# Mutating a minibinder against carbon monoxide dehydrogenase

The starting design is a helical minibinder of 94 residues, and the model finds no convincing way to seat it on its target, a Bacillaceae carbon monoxide dehydrogenase (possibly a single domain of it).

Target sequence: MPSDLYQVEVKLPIHEVWNFVRVIDNWAPLVPGYINHETLNDHESIWRFKTDMGFIKKKVELKVIITNWDEPSKVTFELEGISEKISGDGYFLGEVVDSKTTLMNGYLNLSSESKLSKMINAKLKKNVSEMTEELTKAVAENLVQLTNTR

Starting binder sequence: SPSEEEAFRRIERLINRLKRLQRRAARNGRRAALKALEEDPEFRDVMDALVDELDDEEDVDDALILLAGDVDPEEAEMFKRALRRRFRRRRAAR

Here is the predicted structure of the unmutated complex.
């Protein structure tokens, strides 16, 4: 469970972190394998990714459903595969370290319900952990760059 | 469920048998492995048994993901063609 969570500190107040994160277009292209997304309404979107599962590269469509929007700290969501038997959930959580520093938490969980789910879920969990780390680091780096140009 | 667990175990055993067959065929080099596998009646039988356990194209893709992690690109392509062709023939016959 904790292995699906990645943490990084940024030298920014939580409201500045929130202002970046709450606008999906600021970070969506930072998602590993990102192709595009479509906003359906204020809670739902369709996201398309290209995954790298060894020698098999696969395009996946996921519906993302925001389930809670707790400004300035937490966004929670659920994931549903459009054509795939994949489901999951995740969150962003900002935690105040001090007035100038926020601890960013990124969590993502995906699972497959296919016949081979036990073997696929183990491989999927590793890829998800790598995606969570890469995305959270990239968001933190972009936030720091924005403050350095101000 | 118990019946889903039994099916999973059968699929797992079949995948592991395919991996063992590939490793055995590759002992004398990867070029020889492709020909040896194509001519091996056990490889054909195991591929046919695996196809019988798969219900849809997602299952086929998942099986290929598990197989391809242990083989080189040419072997992965051969597995992809062999499994998809057999699966589609089996579905058309049903």
């Amino acid at each position: 469970m904790p292995s699906d969570l990645y943490q990084v500190e940024v030298k920014l107040p939580i409201h500045e972190v929130w202002n970046f994160v709450r606008v999906i277009d600021n970070w969506a292209p930072l998602v590993p394998g990102y192709i595009n997304h479509e906003t359906l309404n204020d809670h739902e979107s369709i996201w398309r990714f290209k995954t790298d599962m060894g020698f098999i590269k696969k395009k996946v469509e996921l519906k993302v459903i925001i389930t809670n929007w707790d400004e300035p700290s937490k966004v929670t969501f659920e994931l549903e595969g459009i054509s795939e038997k994949i489901s999951g959930d995740g969150y962003f959580l900002g935690e105040v370290v001090d007035s100038k520093t926020t601890l960013m938490n990124g969590y993502l969980n995906l699972s497959s319900e296919s016949k081979l789910s036990k073997m696929i879920n183990a491989k999927l969990k590793k890829n998800v952990s790598e995606m969570t780390e890469e995305l959270t680091k990239a968001v933190a780096e972009n936030l720091v760059q924005l403050t350095n140009t101000r | 469920s118990p019946s889903e667990e039994e099916a999973f175990r059968r699929i797992e055993r079949l995948i592991n048998r395919l991996k063992r067959l590939q490793r055995r065929a590759a002992r004398n080099g990867r070029r020889a492995a492709l020909k040896a596998l194509e001519e091996d009646p056990e490889f054909r039988d195991v591929m046919d048994a695996l196809v019988d356990e798969l219900d849809d194209e997602e299952d086929v893709d998942d099986a290929l993901i598990l197989l391809a992690g242990d083989v080189d690109p040419e072997e992965a392509e051969m597995f992809k063609r062999a499994l998809r062709r057999r699966f589609r023939r089996r579905r058309a016959a049903r």

All structures and effects on binding here are computed, not measured, and reflect how a structure prediction model judges the interface. Each candidate is built from and compared with the baseline, the best design up to that point. Mutations are always in the binder.

## p.Phe8Arg

The mutation p.Phe8Arg leaves predicted binding about the same. It trades an aromatic ring on helix 1 for a long, positively charged side chain. Neither version docks reliably, so there are no contacts to compare, and Phe8 stays.

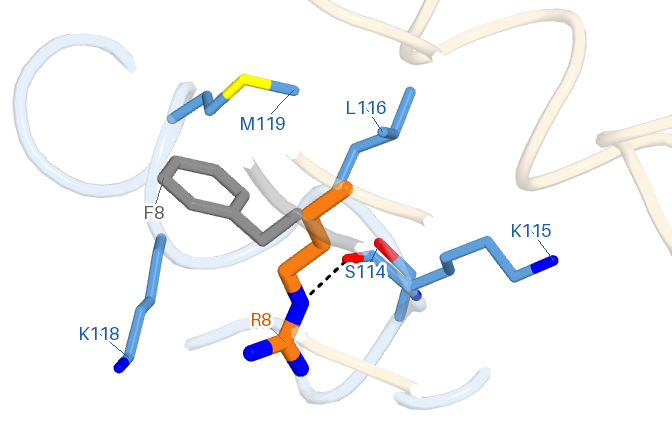
Close-up of p.Phe8Arg with target residues Ser114, Lys115, Leu116, Lys118 and Met119, showing the old side chain in gray, the new one in orange and the target's residues in blue. In every panel, a dashed line is a polar contact in that particular model; the text goes by what most predictions agree on, which may be fewer bonds.

## p.Glu12Asp

The calculation is essentially indifferent to p.Glu12Asp. This helix 1 side chain keeps its negative charge and becomes one carbon shorter. The binder's placement remains uncertain, and the starting design is still the baseline.

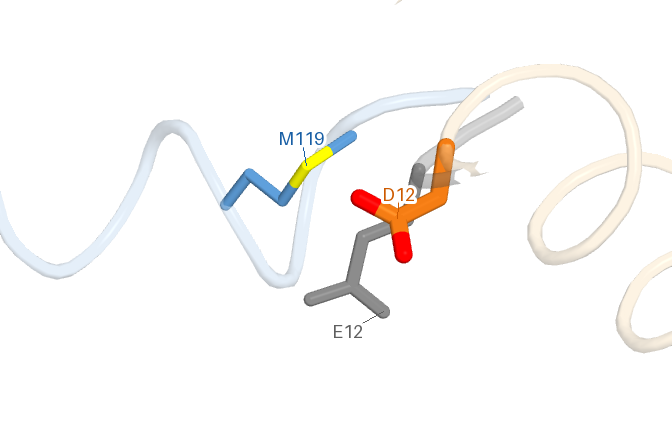
Close-up of p.Glu12Asp with the target's Met119.

## p.Glu58Gln

With p.Glu58Gln, the candidate is a better predicted binder and becomes the baseline. A defined pose appears, in which Gln58, on helix 4, rests against the target's loop residues Glu84, Lys85 and Ser114 and hydrogen bonds to the backbone of Lys85.

Glutamine is about the size of glutamate, but it is neutral and can donate hydrogen bonds. Removing a negative charge beside the target's Glu84 plausibly makes this spot easier to occupy.

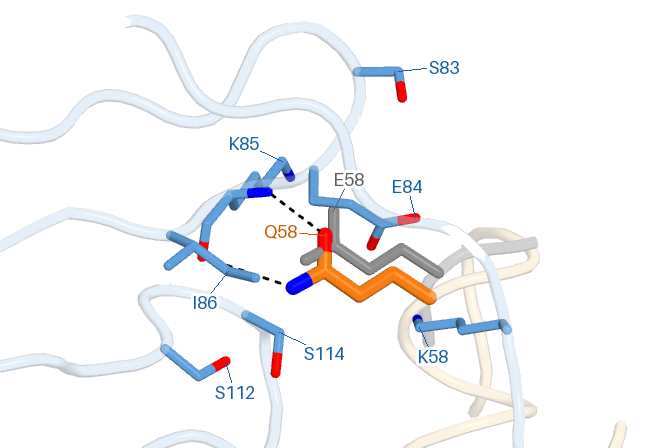
Close-up of p.Glu58Gln with target residues including Glu84, Lys85, Ser112 and Ser114.

## p.Asp62Glu/p.Ala76Gln

The pair p.Asp62Glu/p.Ala76Gln is predicted to boost binding, and both mutations carry forward. On helix 4, Asp62 hydrogen bonds to the target's Ser114 and lies against Leu116 and Ile120. Glu62 keeps all of this and, with its extra carbon, also reaches the target's Ser112. On helix 5, Gln76 touches the target's Phe55, as the alanine does.

Nearby, the binder's Gln58 exchanges its contact with Ser114 for a hydrogen bond to Ser112, and the binder's Asp61 meets the target's Ile56. The richer hydrogen bonding around the serines is a likely contributor, though the two mutations cannot be credited separately.

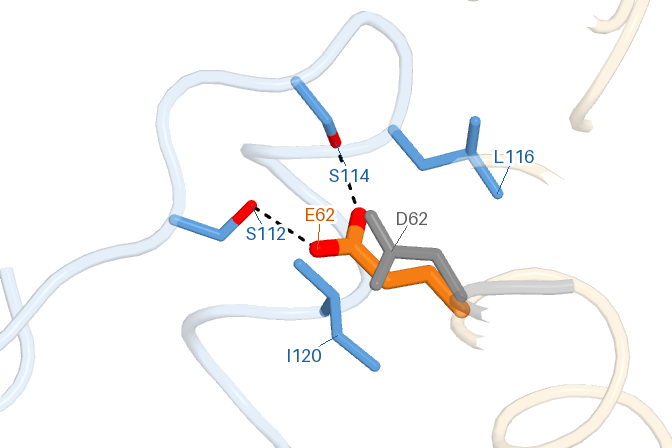
Close-up of p.Asp62Glu with the target's Ser112, Ser114, Leu116 and Ile120.

## p.Ile15Lys

The calculation disfavors p.Ile15Lys, so the baseline keeps isoleucine. Ile15, on helix 1, packs against the target's Met119, whereas the lysine finds no lasting partner. Two other contacts also go: binder Ile11 with target Lys115, and binder Asp59 with target Leu116.

Methionine offers a nonpolar surface that suits isoleucine. A charged lysine probably prefers to face water, loosening this part of the interface.

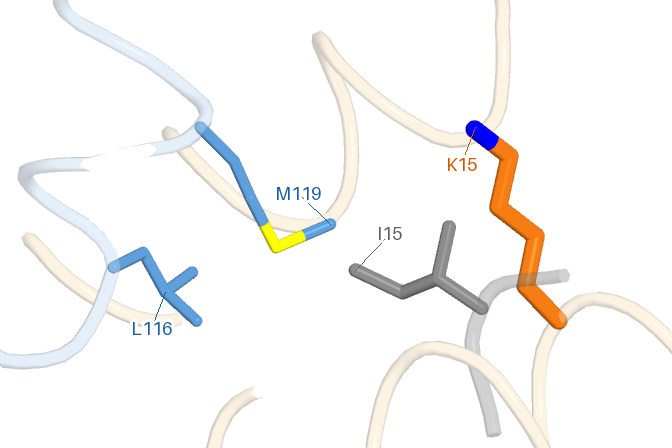
Close-up of p.Ile15Lys with the target's Leu116 and Met119.

## p.Leu54Thr/p.Leu64Lys/p.Ala68Pro

Combining p.Leu54Thr/p.Leu64Lys/p.Ala68Pro gives a much poorer predicted binder, and the candidate is dropped. In the baseline, the loop residue Leu54 only grazes the target's Leu116, while Leu64 and Ala68 on helix 4 sit against the target's Ile56 and Phe55, respectively. The mutant can no longer be placed with confidence.

Lys64 would bring a charge to a hydrophobic patch, and proline, which lacks a backbone NH, could distort the end of the helix. Either might be responsible, and a role for Thr54 is not excluded.

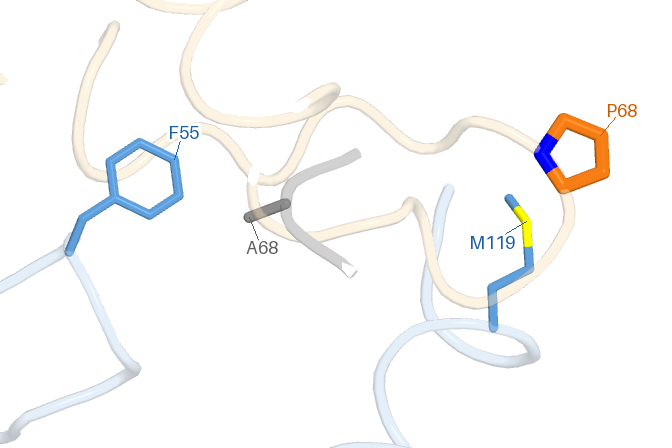
Close-up of p.Ala68Pro, laid onto the earlier design's pose, with the target's Phe55 and Met119.

## p.Phe8Gln

The mutation p.Phe8Gln is favored by the calculation and joins the baseline. Phe8 leans on the target's Lys118 and Met119. Gln8 instead lies against Lys115 and hydrogen bonds to Ser117 and the backbone of Lys118. Elsewhere, binder Ile65 gains a contact with target Lys123, and binder Glu5 loses its salt bridge to target Lys118.

A flexible polar side chain may suit this lysine-rich stretch better than a bulky ring. Arginine's lack of effect here says little, since it comes from a design with no settled pose.

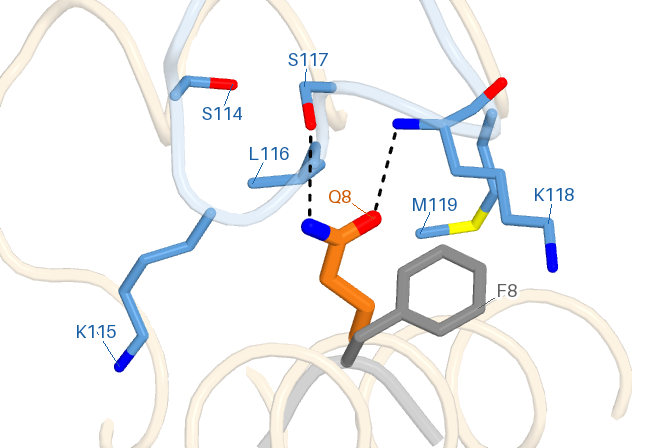
Close-up of p.Phe8Gln with target residues including Lys115, Ser117, Lys118 and Met119.

## p.Leu34Ile/p.Asp59Glu

A better predicted binder results from p.Leu34Ile/p.Asp59Glu, and it takes over as the baseline. Position 34, on helix 2, makes no consistent contact with the target in either form. On helix 4, Asp59 forms a salt bridge with the target's Lys85 and touches Leu116. Glu59 lacks that bridge in this model, but it lies along the target's Ser114, Lys115 and Leu116 and hydrogen bonds to the Lys115 backbone.

The binder's Gln8 loses both of its hydrogen bonds, and its Asp55 stops packing against the target's Lys115. The closer fit of Glu59 to the loop may outweigh these losses, although Ile34 could also act through the binder's fold.

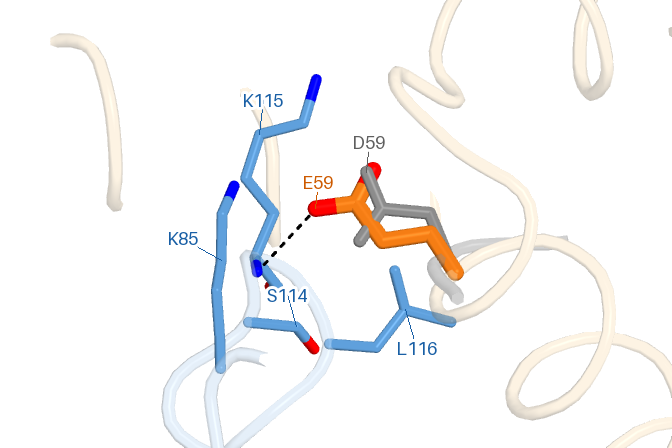
Close-up of p.Asp59Glu with the target's Lys85, Ser114, Lys115 and Leu116.

## p.Glu5Asp

Predicted binding hardly changes with p.Glu5Asp, and the mutation is not kept. Glu5, near the start of helix 1, has no stable partner in the baseline, while Asp5 forms a salt bridge with the target's Lys118. The new contact brings no clear benefit, perhaps because water competes well for a charged pair at the edge of an interface.

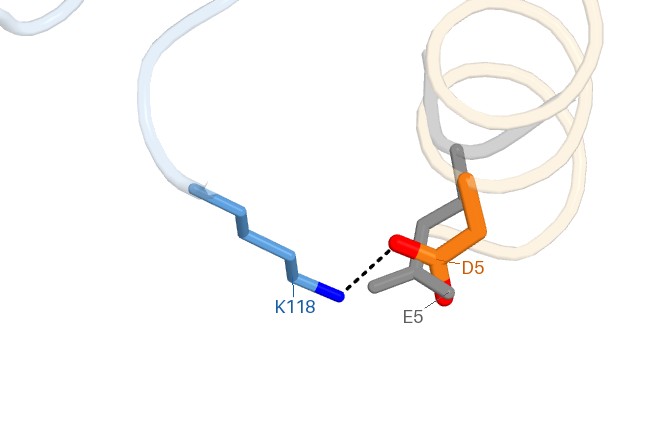
Close-up of p.Glu5Asp with the target's Lys118.

## p.Glu59Leu/p.Asp61Glu

Together, p.Glu59Leu/p.Asp61Glu are predicted to diminish binding sharply, so the baseline stands. Both sites are on helix 4. Glu59 holds the target's loop from Ser114 to Leu116, and Asp61 touches the target's Ile56 and forms a salt bridge with its Lys58. After the change, no reliable pose remains.

Leucine has no side-chain group that could hydrogen bond to the backbone of the target's Lys115, which may explain the loss. Glu61 keeps its charge but could place it badly, and the two effects are not separated.

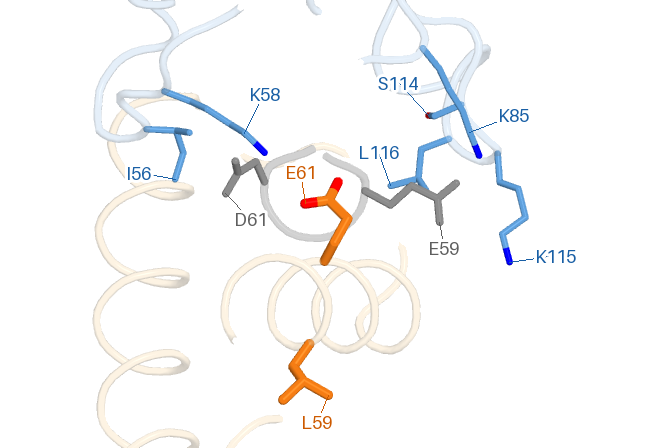
Close-up of p.Glu59Leu/p.Asp61Glu, laid onto the earlier design's pose, with the target's Ile56, Lys58, Lys85, Ser114, Lys115 and Leu116.

## p.Gln58Glu/p.Gln76Arg

The combination p.Gln58Glu/p.Gln76Arg is strongly disfavored by the calculation and is set aside. Glu58 retains the contact and backbone hydrogen bond with the target's Lys85, but it loses the bond to Ser112 and now presses against Glu84. Arg76 touches the target's Phe55, just as Gln76 does.

Two acids side by side would be expected to repel, which agrees with the earlier gain from neutralizing position 58. Arg76 may share the blame.

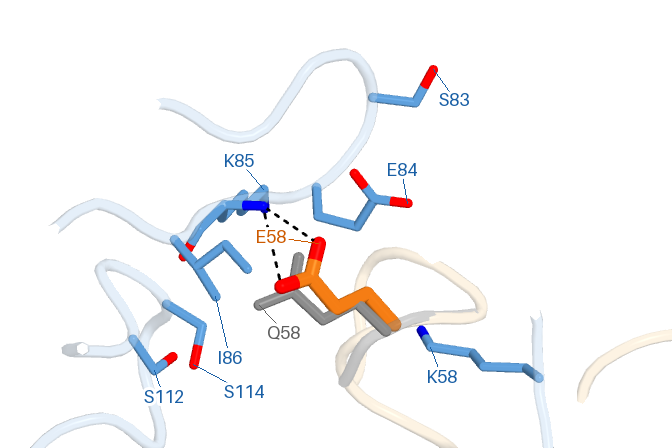
Close-up of p.Gln58Glu with target residues including Glu84, Lys85 and Ser112.

## p.Glu12Gln/p.Glu62Asp/p.Ala68Val

Carrying p.Glu12Gln/p.Glu62Asp/p.Ala68Val, this candidate is a far poorer predicted binder, and none of its mutations is adopted. Position 12 still touches the target's Met119, and position 68 still touches its Phe55. The clearest difference is at position 62, where the shorter aspartate keeps the target's Ser114, Leu116 and Ile120 but no longer bonds to Ser112. That bond may matter, though the lost charge at 12 and the added bulk at 68 are possible causes too.

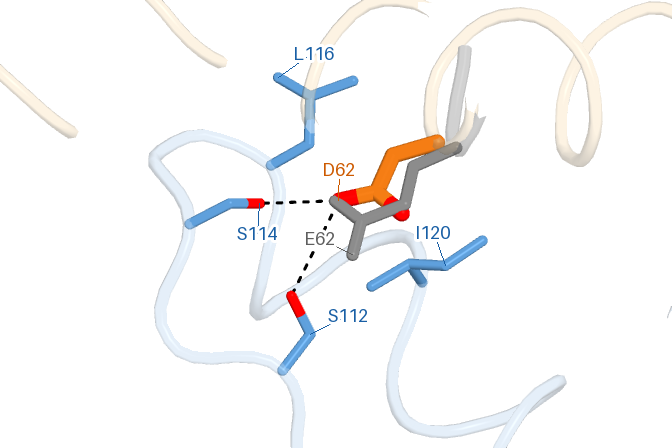
Close-up of p.Glu62Asp with the target's Ser112, Ser114, Leu116 and Ile120.

## p.Ala68Ile

On its own, p.Ala68Ile is predicted to diminish binding, and Ala68 stays. Both side chains contact the target's Phe55, so the contacts alone do not explain the result. Space beside the ring may be tight, and a side chain branched at its beta carbon is also less suited to a helix than alanine.

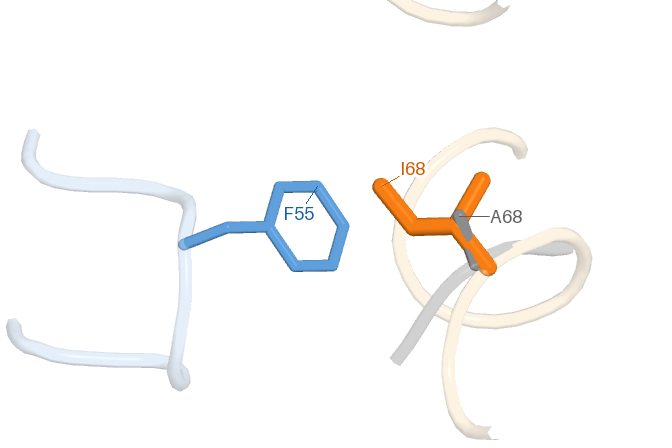
Close-up of p.Ala68Ile with the target's Phe55.

## p.Glu62Asp/p.Ala68Val

The calculation heavily disfavors p.Glu62Asp/p.Ala68Val, leaving the baseline unchanged. Asp62 again falls short of the target's Ser112, and Val68 stays against its Phe55. The binder's Gln58 picks up a contact with the target's Glu84.

This pair gives a large predicted loss even without p.Glu12Gln. Valine is branched like isoleucine and may carry a similar penalty, with the missing hydrogen bond adding to it, but neither mutation is tested alone in this background.

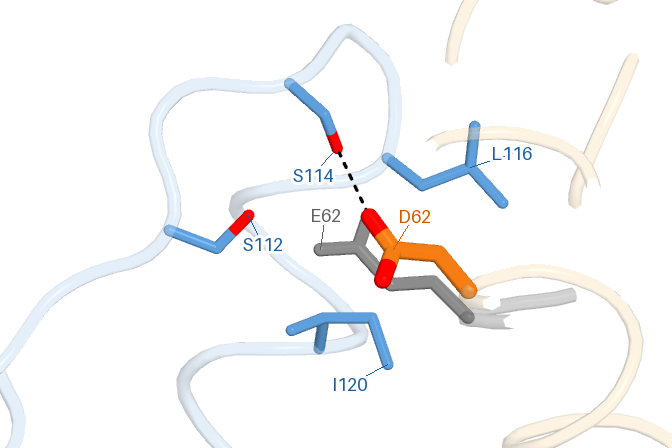
Close-up of p.Glu62Asp with the target's Ser112, Ser114, Leu116 and Ile120.

## p.Ala7Ser/p.Gln8Lys/p.Arg31Ala

The calculation favors p.Ala7Ser/p.Gln8Lys/p.Arg31Ala, and all three enter the baseline. On helix 1, Ala7 only brushes the target's Lys115, whereas the hydroxyl-bearing Ser7 hydrogen bonds to it. Lys8 lies against that same lysine, as Gln8 does, and the binder's Glu4 now joins them. Position 31, on helix 2, has no persistent target contact before or after.

A closer hold on the target's Lys115 is a reasonable explanation, but the gain belongs to the set as a whole.

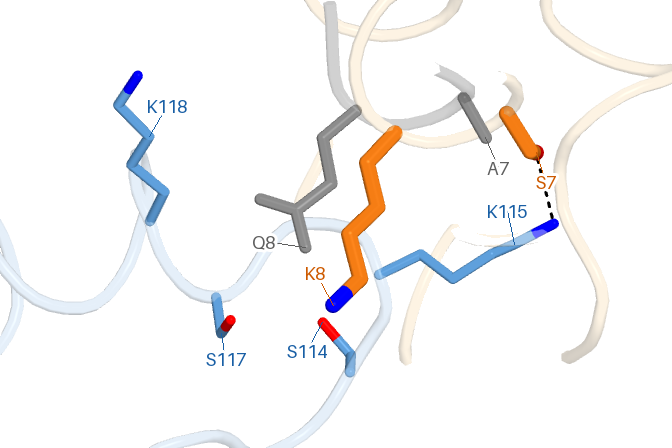
Close-up of p.Gln8Lys and p.Ala7Ser with the target's Ser114, Lys115, Ser117 and Lys118.

## p.Lys8Asp

The mutation p.Lys8Asp makes for a poorer predicted binder and is not retained. Lys8 packs against the target's Lys115, while Asp8 only skims Lys115, Lys118 and Met119. The binder's Glu4 loses the target's Lys115, Glu62 loses Leu116, and Asp70 loses its salt bridge to Lys123. New contacts, from binder Ile11 to target Met119 and from binder Gln58 to target Glu84, do not compensate.

An acid might seem ideal among lysines, but aspartate is probably too short to pack here as glutamine and lysine do.

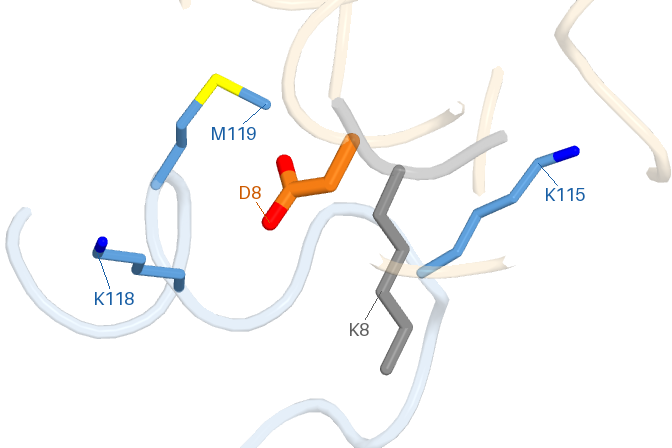
Close-up of p.Lys8Asp with the target's Lys115, Lys118 and Met119.

## p.Glu12Tyr/p.Glu59Leu/p.Leu66Phe

Predicted binding is greatly diminished by p.Glu12Tyr/p.Glu59Leu/p.Leu66Phe, and the baseline is kept. In that baseline, Glu12 pairs with the target's Lys118 and touches Met119. Glu59 pairs with the target's Lys85 as well as holding the loop around Lys115. Leu66, on helix 4, nestles against the target's Met119, Ile120 and Lys123.

The mutant has no dependable pose. It removes the acids from two salt bridges and adds two aromatic rings that may crowd the target's helix. Both candidates containing Leu59 lose their pose, which casts suspicion on that mutation without isolating it.

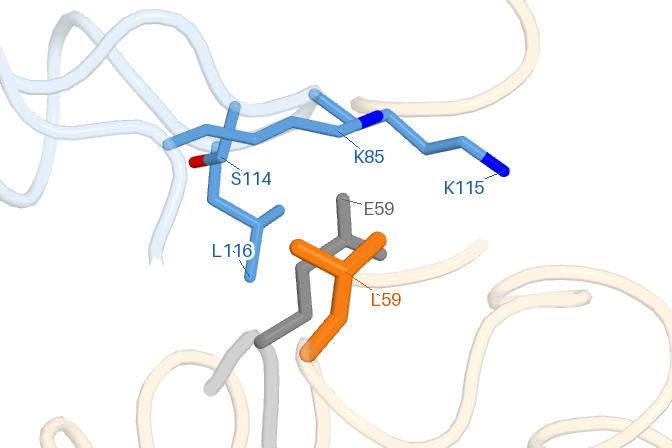
Close-up of p.Glu59Leu with the target's Lys85, Ser114, Lys115 and Leu116.

## The final design

The best design overall is the candidate that introduces p.Ala7Ser/p.Gln8Lys/p.Arg31Ala. It is a far better predicted binder than the start, and its interface is modelled with confidence. Its full set of changes is p.Ala7Ser/p.Phe8Lys/p.Arg31Ala/p.Leu34Ile/p.Glu58Gln/p.Asp59Glu/p.Asp62Glu/p.Ala76Gln.

Final binder sequence: SPSEEESKRRIERLINRLKRLQRRAARNGRAAAIKALEEDPEFRDVMDALVDELDDEQEVDEALILLAGDVDPEEQEMFKRALRRRFRRRRAAR

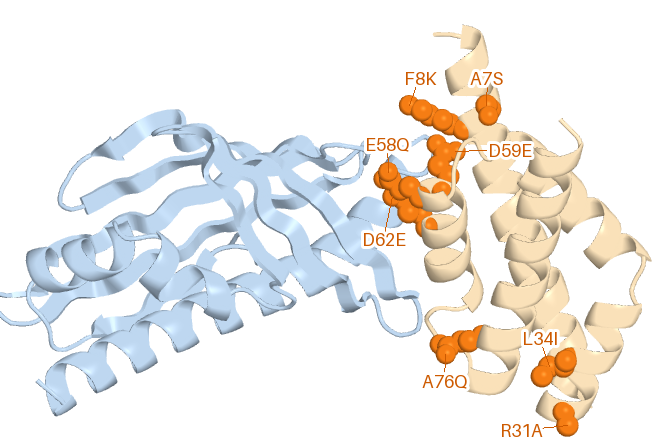
The whole final complex, with the target in pale blue, the binder in pale orange and the side chains that differ from the start as orange spheres.

## What this target wants from a binder

The predictions favor an interface carried by helix 4, with polar residues at its start. Position 58 does best as a neutral glutamine, bonding to the target's Ser112 and the Lys85 backbone. The favored designs have glutamate at 59, reaching the target's Lys85 and the Lys115 backbone, and at 62, spanning Ser112 and Ser114. The binder's Asp55, Asp56, Asp61 and Asp70 pair with the target's Lys115, Lys85, Lys58 and Lys123, respectively.

Further along, the modelled interface is hydrophobic. The binder's Leu64, Ile65 and Leu66 cover the target's Met53, Phe55, Ile56, Met119 and Ile120, with a small Ala68 preferred beside Phe55. Helix 1 adds nonpolar Ile11 against the target's Leu116 and Ile15 against Met119, while Glu12 pairs with the target's Lys118. Ser7 and a long polar side chain at position 8 meet the target's Lys115.

The predictions argue against an acid at binder position 58, lysine at 15, aspartate at 8 and a branched side chain at 68. On the evidence of combined mutations only, they also discourage leucine at 59, shortening Glu62, and putting lysine at 64 or proline at 68.